Client: The target is a Streptomyces SseB protein N-terminal domain-containing protein: MGLTEQIASYREGRGDPARLVGEFRRTTLLVPLTNTDVDVDAERPFVAAGGLMSAVSGGIRWLYAFTDEEALARFACARGEDGREWPYLAMLGARLLDAVVPMSDRPAGVAVNVADGDGSMLFPPVAGIVPDAFAVDVDPGADGGHGAVA

The starting nanobody, numbered sequentially along its chain, is: QVQLQESGGGLVQPGGSLRLSCAASGFTLVNSAMSWVRQAPGEGREWVSGIFSIFYLTDYADSVKGRFTIARDNVKNTLYLLMDSLKSDDTAVYYCAKSPKRRQTLDSYDLDSWGQGTQVTVSS

Modelled complex:
């Protein structure tokens, strides 16, 4: 069962959250790129250098991700750009959560298939989704944040 | 126009090290997913390593993981492959290559620009 099917099951109340996150992690996602020049001196060029397309809401940076080119095309159409193929980076959801989220200037999650209404899903920056050090619901001072104590 | 120029190959003994360079022009390396691909005599091409420079997102084939390091210098617009603990099985022509602008990935042979290659020979 693929990610879009897991999203549908979850929205109908039949889904297992852990299975949904597991499917996200093993799905190749298309992450749209901006056309902004990159600051070659920046250690974290994600925001300043025109990296991955995102929006900020409620203090959270939401990275856009799409399950296929059709989903990305629907997003482009919703923005008035339906005659254009957006450049994107294809990566596993696991790498998006484990490598890209930690580079954000604020807590970050992933918004999947945002132009698809009930076919869309948010993966927020919480324990069980993002690494604990970057989850908003984990106290970084209380548990040492290192995993060595477990 | 996109140009890629590899250098740094040569003859080395098993266990030795080499540093390959790939000078890029006609595009900004930091905005691109880049790969090293090798081809041994009589073999097909084998993807070795990839990087998306903007995030330092790297990946390696299992056959080289722990021995090879991909890196870049954004100021010089240059990609590197640091090869340690070389084995005879690493003998190949090494190419750097660029992902297409629209679809970029770290582990694909869907690459639209290639250098001429540099020979690495590991023999006793």
């Amino acid at each position: 069962m693929g990610l879009t099917e897991q999203i549908a099951s979850y929205r109908e109340g039949r889904g297992d959250p852990a299975r949904l996150v597991g499917e996200f992690r093993r799905t190749t996602l298309l992450v749209p790129l901006t056309n902004t020049d990159v600051d070659v001196d920046a250690e974290r060029p994600f925001v300043a250098a025109g990296g991955l397309m995102s929006a900020v809401s409620g203090g959270i940076r939401w990275l856009y991700a799409f399950t296929d080119e059709e989903a990305l095309a629907r997003f482009a159409c919703a923005r008035g750009e339906d005659g254009r193929e957006w450049p994107y980076l294809a990566m596993l959801g696991a790498r998006l959560l484990d490598a890209v989220v930690p580079m954000s200037d604020r807590p970050a999650g992933v918004a999947v298939n945002v132009a698809d209404g009930d076919g869309s899903m948010l993966f927020p920056p919480v324990a069980g989704i993002v690494p604990d050090a970057f989850a908003v619901d984990v106290d970084p001072g209380a548990d040492g944040g290192h995993g060595a104590v477990a | 126009q996109v140009q890629l120029q590899e250098s740094g190959g040569g003859l080395v003994q098993p266990g030795g090290s080499l540093r390959l360079s790939c000078a890029a022009s006609g595009f900004t390396l930091v905005n691109s997913a880049m790969s090293w691909v090798r081809q041994a005599p009589g073999e097909g091409r084998e993807w070795v390593s990839g990087i998306f420079s903007i995030f330092y997102l790297t990946d390696y084939a299992d056959s080289v993981k722990g021995r090879f390091t991909i890196a870049r210098d954004n100021v010089k617009n240059t990609l590197y492959l640091l090869m340690d603990s070389l084995k005879s099985d690493d003998t190949a022509v090494y190419y750097c290559a660029k992902s297409p602008k629209r679809r970029q990935t770290l582990d694909s042979y869907d690459l639209d620009s290639w250098g001429q290659g540099t020979q690495v020979t590991v023999s006793s």

Consultant: Every structure and change in binding discussed here is computed, and none is confirmed by measurement.

Client: Does changing the binder's valine 30 to arginine improve binding, or is it a liability?

Consultant: It improves predicted binding. The starting nanobody has no reliable placement on the target, so there are no earlier contacts to compare. In the mutant, Arg30 of CDR1 forms a salt bridge with target Asp39 and rests against target Val40. A long, positive side chain plausibly suits this acidic loop better than a short, nonpolar one. This becomes the working design.

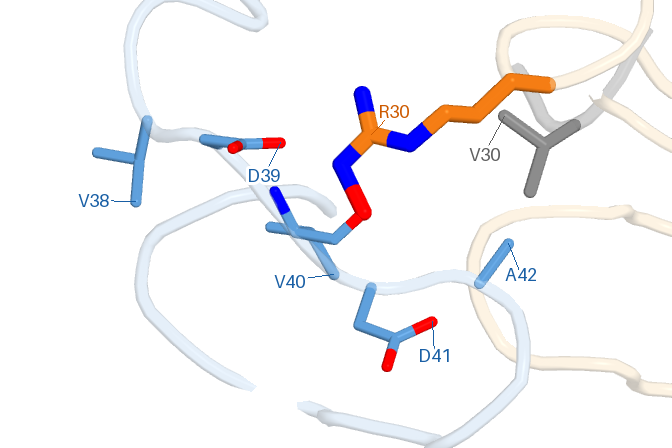
Valine 30 to arginine near target Asp39, Val40 and Asp41, with the old side chain gray, the new one orange and target residues blue. These views use one predicted model apiece and draw its polar contacts as dashes; only those that persist from model to model count as bonds in the text.

Client: Is binding enhanced by glutamine 104 to leucine?

Consultant: No, it is predicted to be greatly diminished. Gln104 in CDR3 makes backbone-to-backbone hydrogen bonds with target Tyr88 and Ala90, and lies against Leu89 on the same strand. The mutant has no convincing pose. Leucine has the same backbone groups, so those bonds alone don't explain the loss. Gln104 stays.

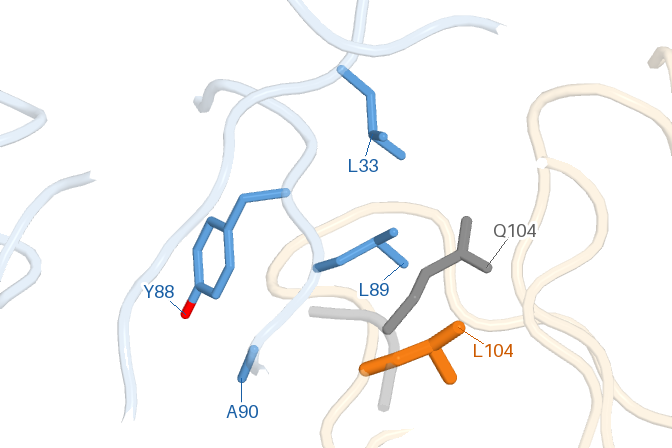
Glutamine 104 to leucine beside target Tyr88, Leu89 and Ala90.

Client: How do tyrosine 56 to aspartate and tyrosine 109 to leucine alter the interaction?

Consultant: The modelled interaction is enhanced. Neither position contacts the target consistently, before or after, although the binder shifts its pose. The contacts don't account for the gain, and neither edit can be credited alone. Both enter the working design.

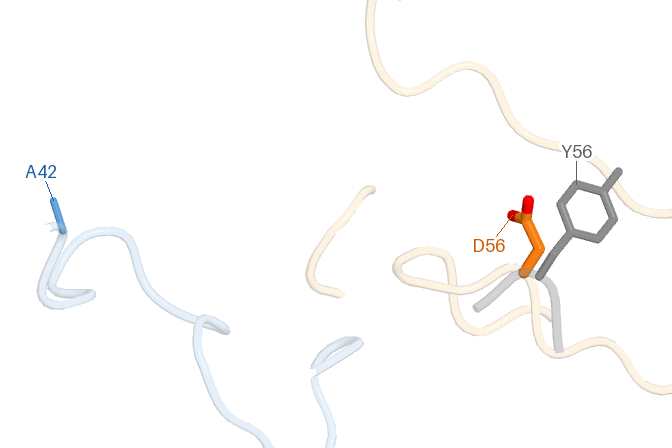
Tyrosine 56 to aspartate, shown with target Ala42.

Client: Could phenylalanine 55 to lysine, threonine 58 to aspartate and threonine 105 to serine give a tighter hold?

Consultant: Yes, a tighter hold is predicted. Phe55 lies against target Leu52 and Met103, whereas Lys55 only grazes Met103. Position 58 loses a backbone hydrogen bond to target Arg95, and position 105 goes from brushing target Leu89 and Ala90 to brushing only Ala90.

Elsewhere, binder Phe52 moves from target Leu33 to Met91, binder Ile54 picks up Leu33, and binder Arg103 meets Ala90. This repacking may outweigh the local losses. All three edits carry forward.

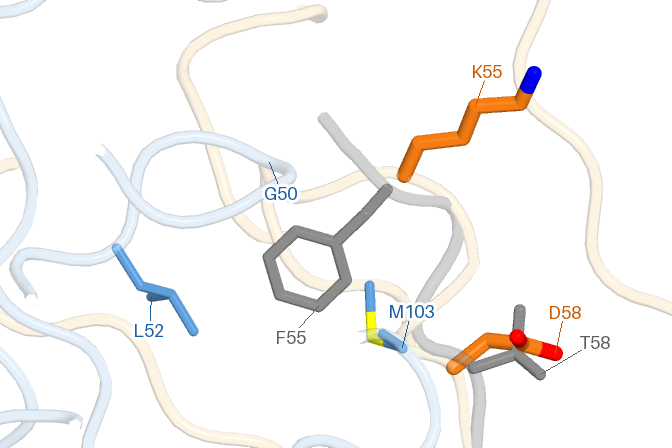
Phenylalanine 55 to lysine and threonine 58 to aspartate, with target Leu52 and Met103.

Client: Would you expect asparagine 31 to serine, arginine 103 to glycine and glutamine 104 to arginine to loosen the hold?

Consultant: Yes, the predicted hold loosens sharply. In the working design, Asn31 only skims target Thr36, but Arg103 hydrogen-bonds to target Tyr88 and leans on it and Ala90, while Gln104 pairs with that strand. The mutant cannot be placed reliably and is dropped. Glycine removes a side chain and adds flexibility, which may unsettle the pairing, though its effect isn't isolated.

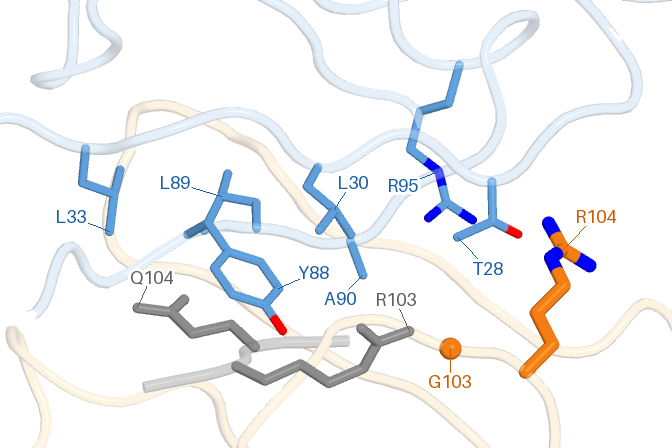
Arginine 103 to glycine and glutamine 104 to arginine, overlaid on the earlier pose by target Tyr88, Leu89 and Ala90.

Client: Is a mutant with asparagine 31 to serine, isoleucine 54 to leucine and glutamine 104 to arginine likely to gain or lose affinity?

Consultant: It is predicted to lose a great deal. Ile54 in CDR2 sits against target Leu33 and Leu52, where leucine's different branching might fit less well, and no dependable pose emerges. Both this mutant and the previous one alter the strand-pairing Gln104, making that edit a suspect, but they also share Ser31. The working design stands.

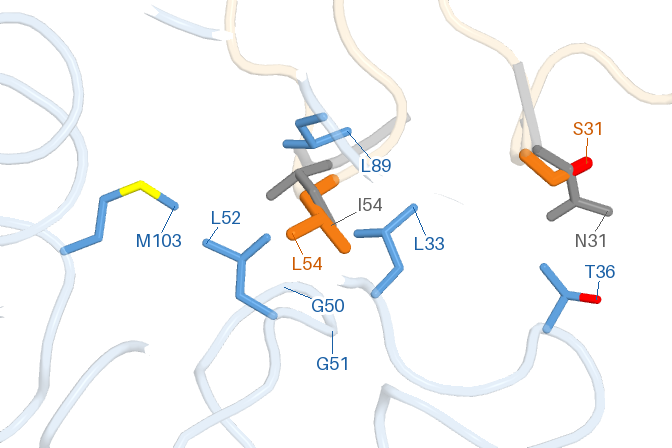
Isoleucine 54 to leucine and asparagine 31 to serine, overlaid on the earlier pose by target Leu33, Thr36 and Leu52.

Client: Does phenylalanine 52 to aspartate improve binding, or is it a liability?

Consultant: It's a major predicted liability. Phe52 in CDR2 covers target Leu89 and Met91, and with aspartate the binder has no clear placement. A small, charged group is probably a poor substitute for a ring on this hydrophobic patch. Phe52 stays.

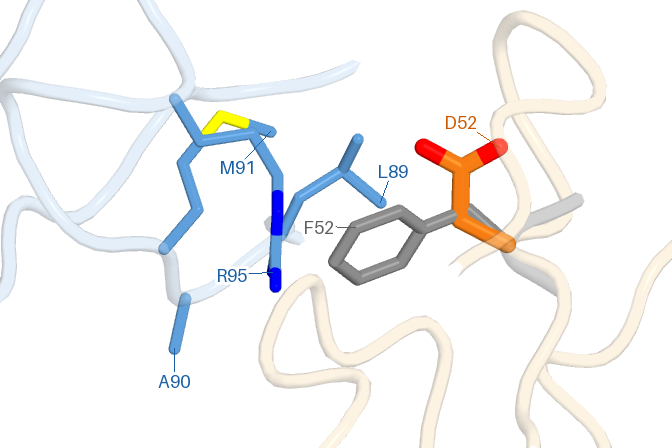
Phenylalanine 52 to aspartate, overlaid on the earlier pose by target Leu89 and Met91.

Client: Is binding enhanced by phenylalanine 52 to isoleucine, arginine 102 to glutamate and arginine 103 to methionine?

Consultant: No, computed binding falls steeply. Besides changing the ring at 52, the edits replace two arginines that rest on target Tyr88 and hydrogen-bond to it, Arg102 through its backbone. The mutant's pose is uncertain. Lost aromatic packing and lost positive charge could both contribute, and none of the edits is kept.

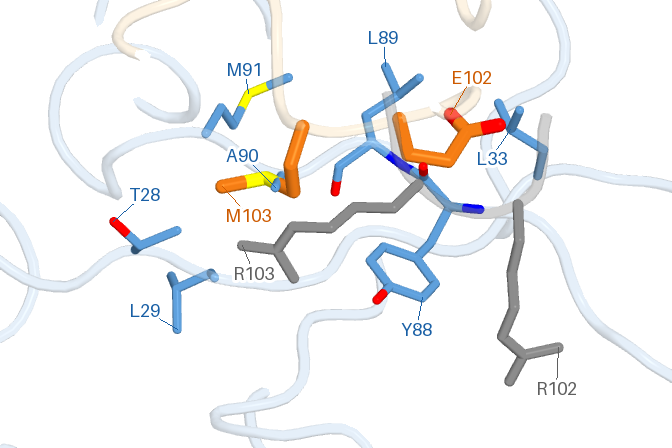
Arginine 103 to methionine and arginine 102 to glutamate, overlaid on the earlier pose by target Tyr88 and Ala90.

Client: How do phenylalanine 52 to leucine and leucine 57 to arginine alter the interaction?

Consultant: The predicted interaction is much diminished. Leu57 nestles against Val100 and Met103 on a target helix, and the mutant lacks a credible pose. Arginine would bring charge to that nonpolar surface, while leucine at 52 may cover target Leu89 and Met91 less fully. Either could be responsible, and neither carries forward.

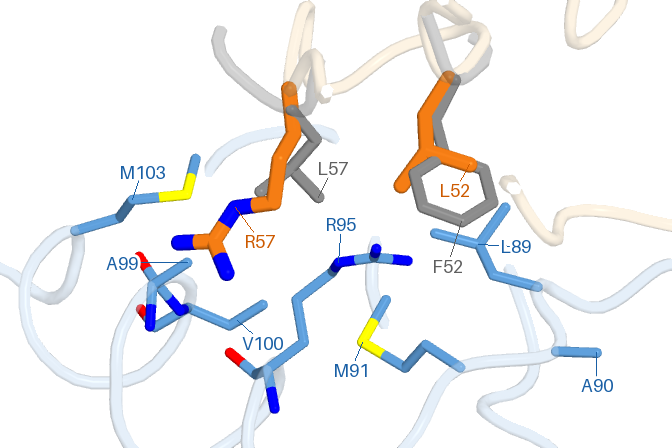
Leucine 57 to arginine and phenylalanine 52 to leucine, overlaid on the earlier pose by target Met91, Val100 and Met103.

Client: Could lysine 55 to isoleucine and aspartate 110 to asparagine give a tighter hold?

Consultant: Yes, the modelled hold is tighter. Where Lys55 only grazes target Met103, Ile55 fits against target Leu52 and Leu89. Position 110 has no lasting contact either way. Binder Leu57 gives up target Val100, and binder Arg103 gives up target Ala90. A branched hydrophobic residue meeting two leucines is a plausible source of the gain, although the edits aren't separated. Both join the working design.

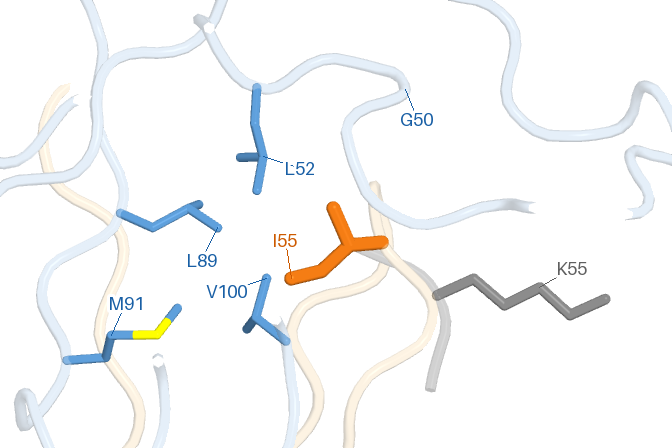
Lysine 55 to isoleucine beside target Leu52 and Leu89.

Client: Would you expect arginine 102 to tryptophan and arginine 103 to isoleucine to loosen the hold?

Consultant: Yes, it is expected to loosen greatly. In the current working design, Arg102 forms salt bridges with target Glu69 and Glu85, while Arg103 hydrogen-bonds to target Tyr88 and lies against it. The mutant finds no reliable pose, perhaps because these hydrophobic side chains cannot replace the polar interactions. Both arginines stay.

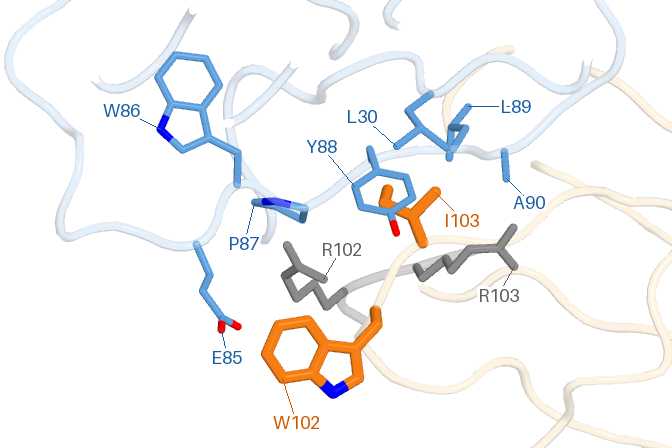
Arginine 102 to tryptophan and arginine 103 to isoleucine, overlaid on the earlier pose by target Glu85 and Tyr88.

Client: Is aspartate 58 to proline with arginine 103 to asparagine likely to gain or lose affinity?

Consultant: A large loss is predicted. Asp58 by now makes a backbone hydrogen bond to target Arg95, which proline preserves. Asn103 likewise keeps the hydrogen bond and packing with target Tyr88. Binder Asp59 stops resting on target Arg95, while binder Phe52, Leu57 and Arg102 gain packing with target Ala90, Arg95 and Tyr88, respectively. These contacts don't explain so large a drop. The mutant is set aside.

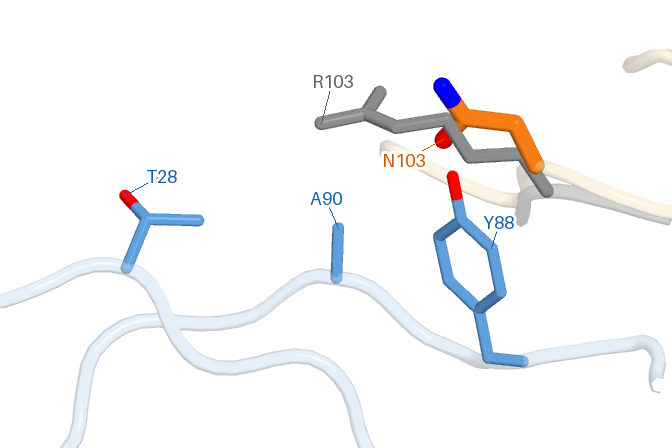
Arginine 103 to asparagine near target Thr28, Tyr88 and Ala90.

Client: Do lysine 101 to leucine and arginine 102 to phenylalanine improve binding, or are they a liability?

Consultant: Together they're a severe predicted liability. Lys101 forms a salt bridge with target Asp37, adding to those from Arg102 to target Glu69 and Glu85. Neither replacement can pair with an acid, which may be why no trustworthy pose remains. The working design is unchanged.

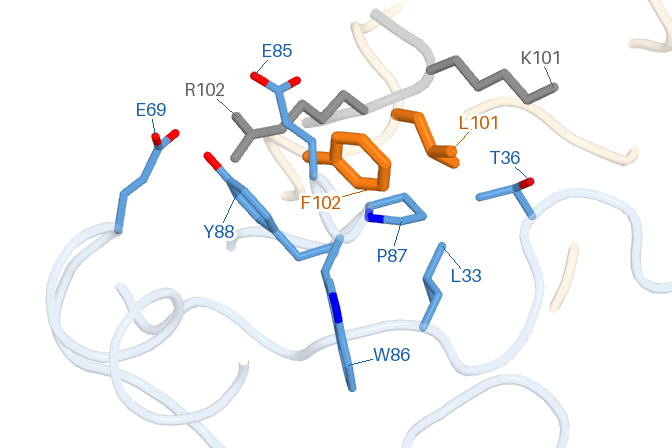
Arginine 102 to phenylalanine and lysine 101 to leucine, overlaid on the earlier pose by target Thr36, Glu69 and Glu85.

Client: Is binding enhanced by arginine 30 to lysine and phenylalanine 52 to proline?

Consultant: No, predicted binding is far weaker. Arg30 now bridges target Asp39 and Asp41 and lies along Val40 and Asp41, whereas the mutant's placement is unresolved. Lysine keeps the charge but lacks arginine's broad hydrogen-bonding tip. Proline removes the aromatic ring from target Leu89 and Met91 and constrains the backbone. It looks the harsher edit, but that is an inference, and neither is kept.

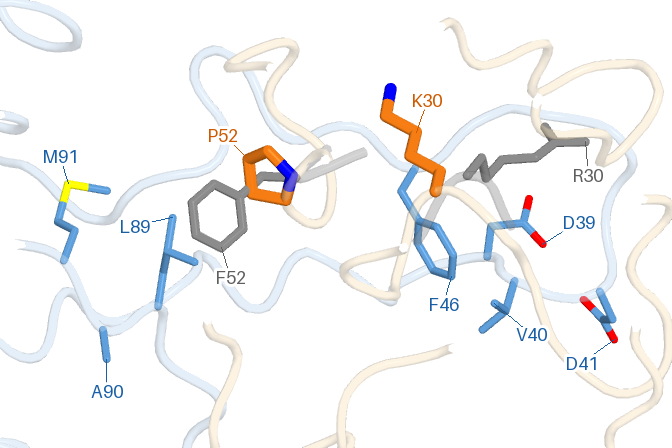
Arginine 30 to lysine and phenylalanine 52 to proline, with target Asp39, Asp41, Leu89 and Met91.

Client: How does phenylalanine 52 to aspartate alter the interaction in the current working design?

Consultant: The computed interaction is again greatly diminished. Phe52 still covers target Leu89 and Met91, and aspartate again leaves no convincing pose. Having Ile55 on target Leu89 apparently doesn't compensate, so Phe52 remains.

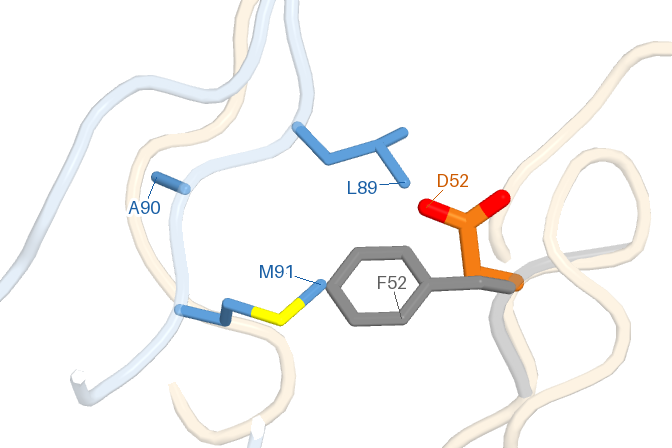
Phenylalanine 52 to aspartate, overlaid on the earlier pose by target Leu89, Ala90 and Met91.

Client: Could arginine 102 to tryptophan and arginine 103 to glutamate give a tighter hold?

Consultant: No, a much looser hold is predicted. The side chains that engage target Glu69, Glu85 and Tyr88 are replaced, and the binder can't be positioned with confidence. Removing two positive charges and adding a negative one probably suits this acidic neighborhood poorly. Neither edit is adopted.

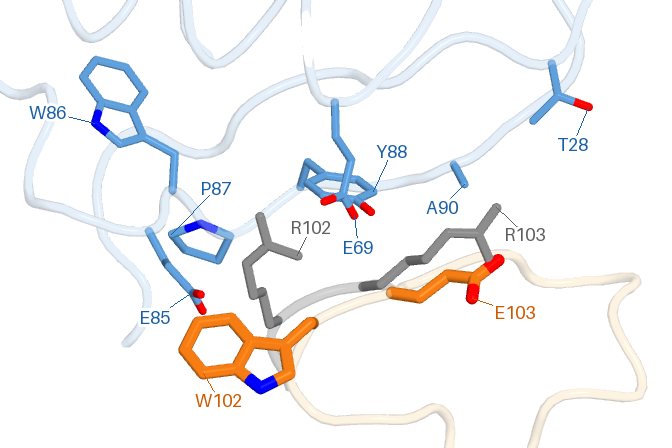
Arginine 102 to tryptophan and arginine 103 to glutamate, overlaid on the earlier pose by target Glu69, Glu85 and Tyr88.

Client: Would you expect arginine 102 to valine to loosen the hold?

Consultant: Yes, the predicted hold loosens. Valine keeps the backbone hydrogen bond with target Tyr88 and still touches Glu85, but the salt bridges to Glu69 and Glu85 disappear. Binder Ile54 also loses target Leu33, and binder Arg103 loses its hydrogen bond to Tyr88. This single edit suggests that arginine's charge and reach matter even when the backbone pairing survives. Arg102 stays.

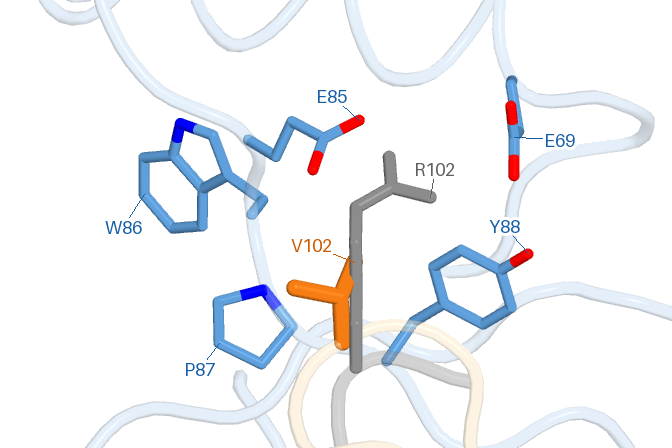
Arginine 102 to valine beside target Glu69, Glu85 and Tyr88.

Client: Which design ranks best overall?

Consultant: The working design carrying Arg30, Ile55, Asp56, Asp58, Ser105, Leu109 and Asn110. It has a confidently modelled interface and is predicted to bind far better than the start. Its sequence is: QVQLQESGGGLVQPGGSLRLSCAASGFTLRNSAMSWVRQAPGEGREWVSGIFSIIDLDDYADSVKGRFTIARDNVKNTLYLLMDSLKSDDTAVYYCAKSPKRRQSLDSLNLDSWGQGTQVTVSS

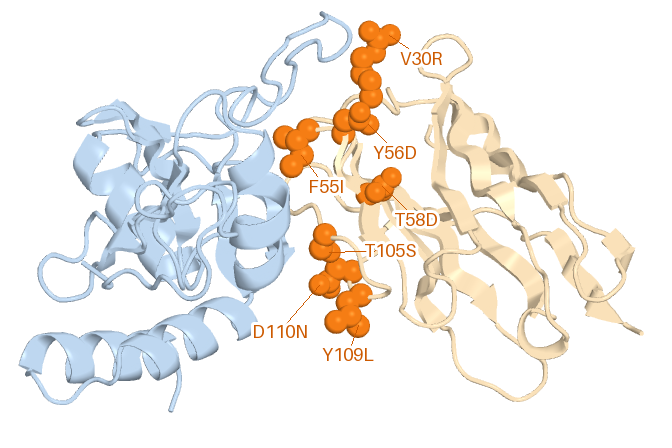
The whole final complex, with the target pale blue, the binder pale orange and side chains that differ from the start as orange spheres.

Client: What does this target want from a binder?

Consultant: The predictions favor long, positive side chains facing its acidic residues: binder Arg30 at target Asp39 and Asp41, Lys101 at Asp37, and Arg102 at Glu69 and Glu85. They also favor a CDR3 that pairs with the target strand from Tyr88 to Ala90 through the backbones of Arg102 and Gln104, with Arg103 against Tyr88.

In CDR2 they favor hydrophobic packing: aromatic Phe52 on target Leu89 and Met91, Ile54 on Leu33 and Val40, Ile55 on Leu52 and Leu89, and Leu57 on Ala99 and Met103. Alongside, target Arg95 takes a backbone hydrogen bond from binder Asp58 and a salt bridge from Asp59.

The clearest edits to avoid are aspartate at 52, valine at 102 and leucine at 104, each unfavorable alone. The predictions also disfavor every combination here that replaces Phe52 or Gln104, or strips positive charge from binder positions 101 to 103.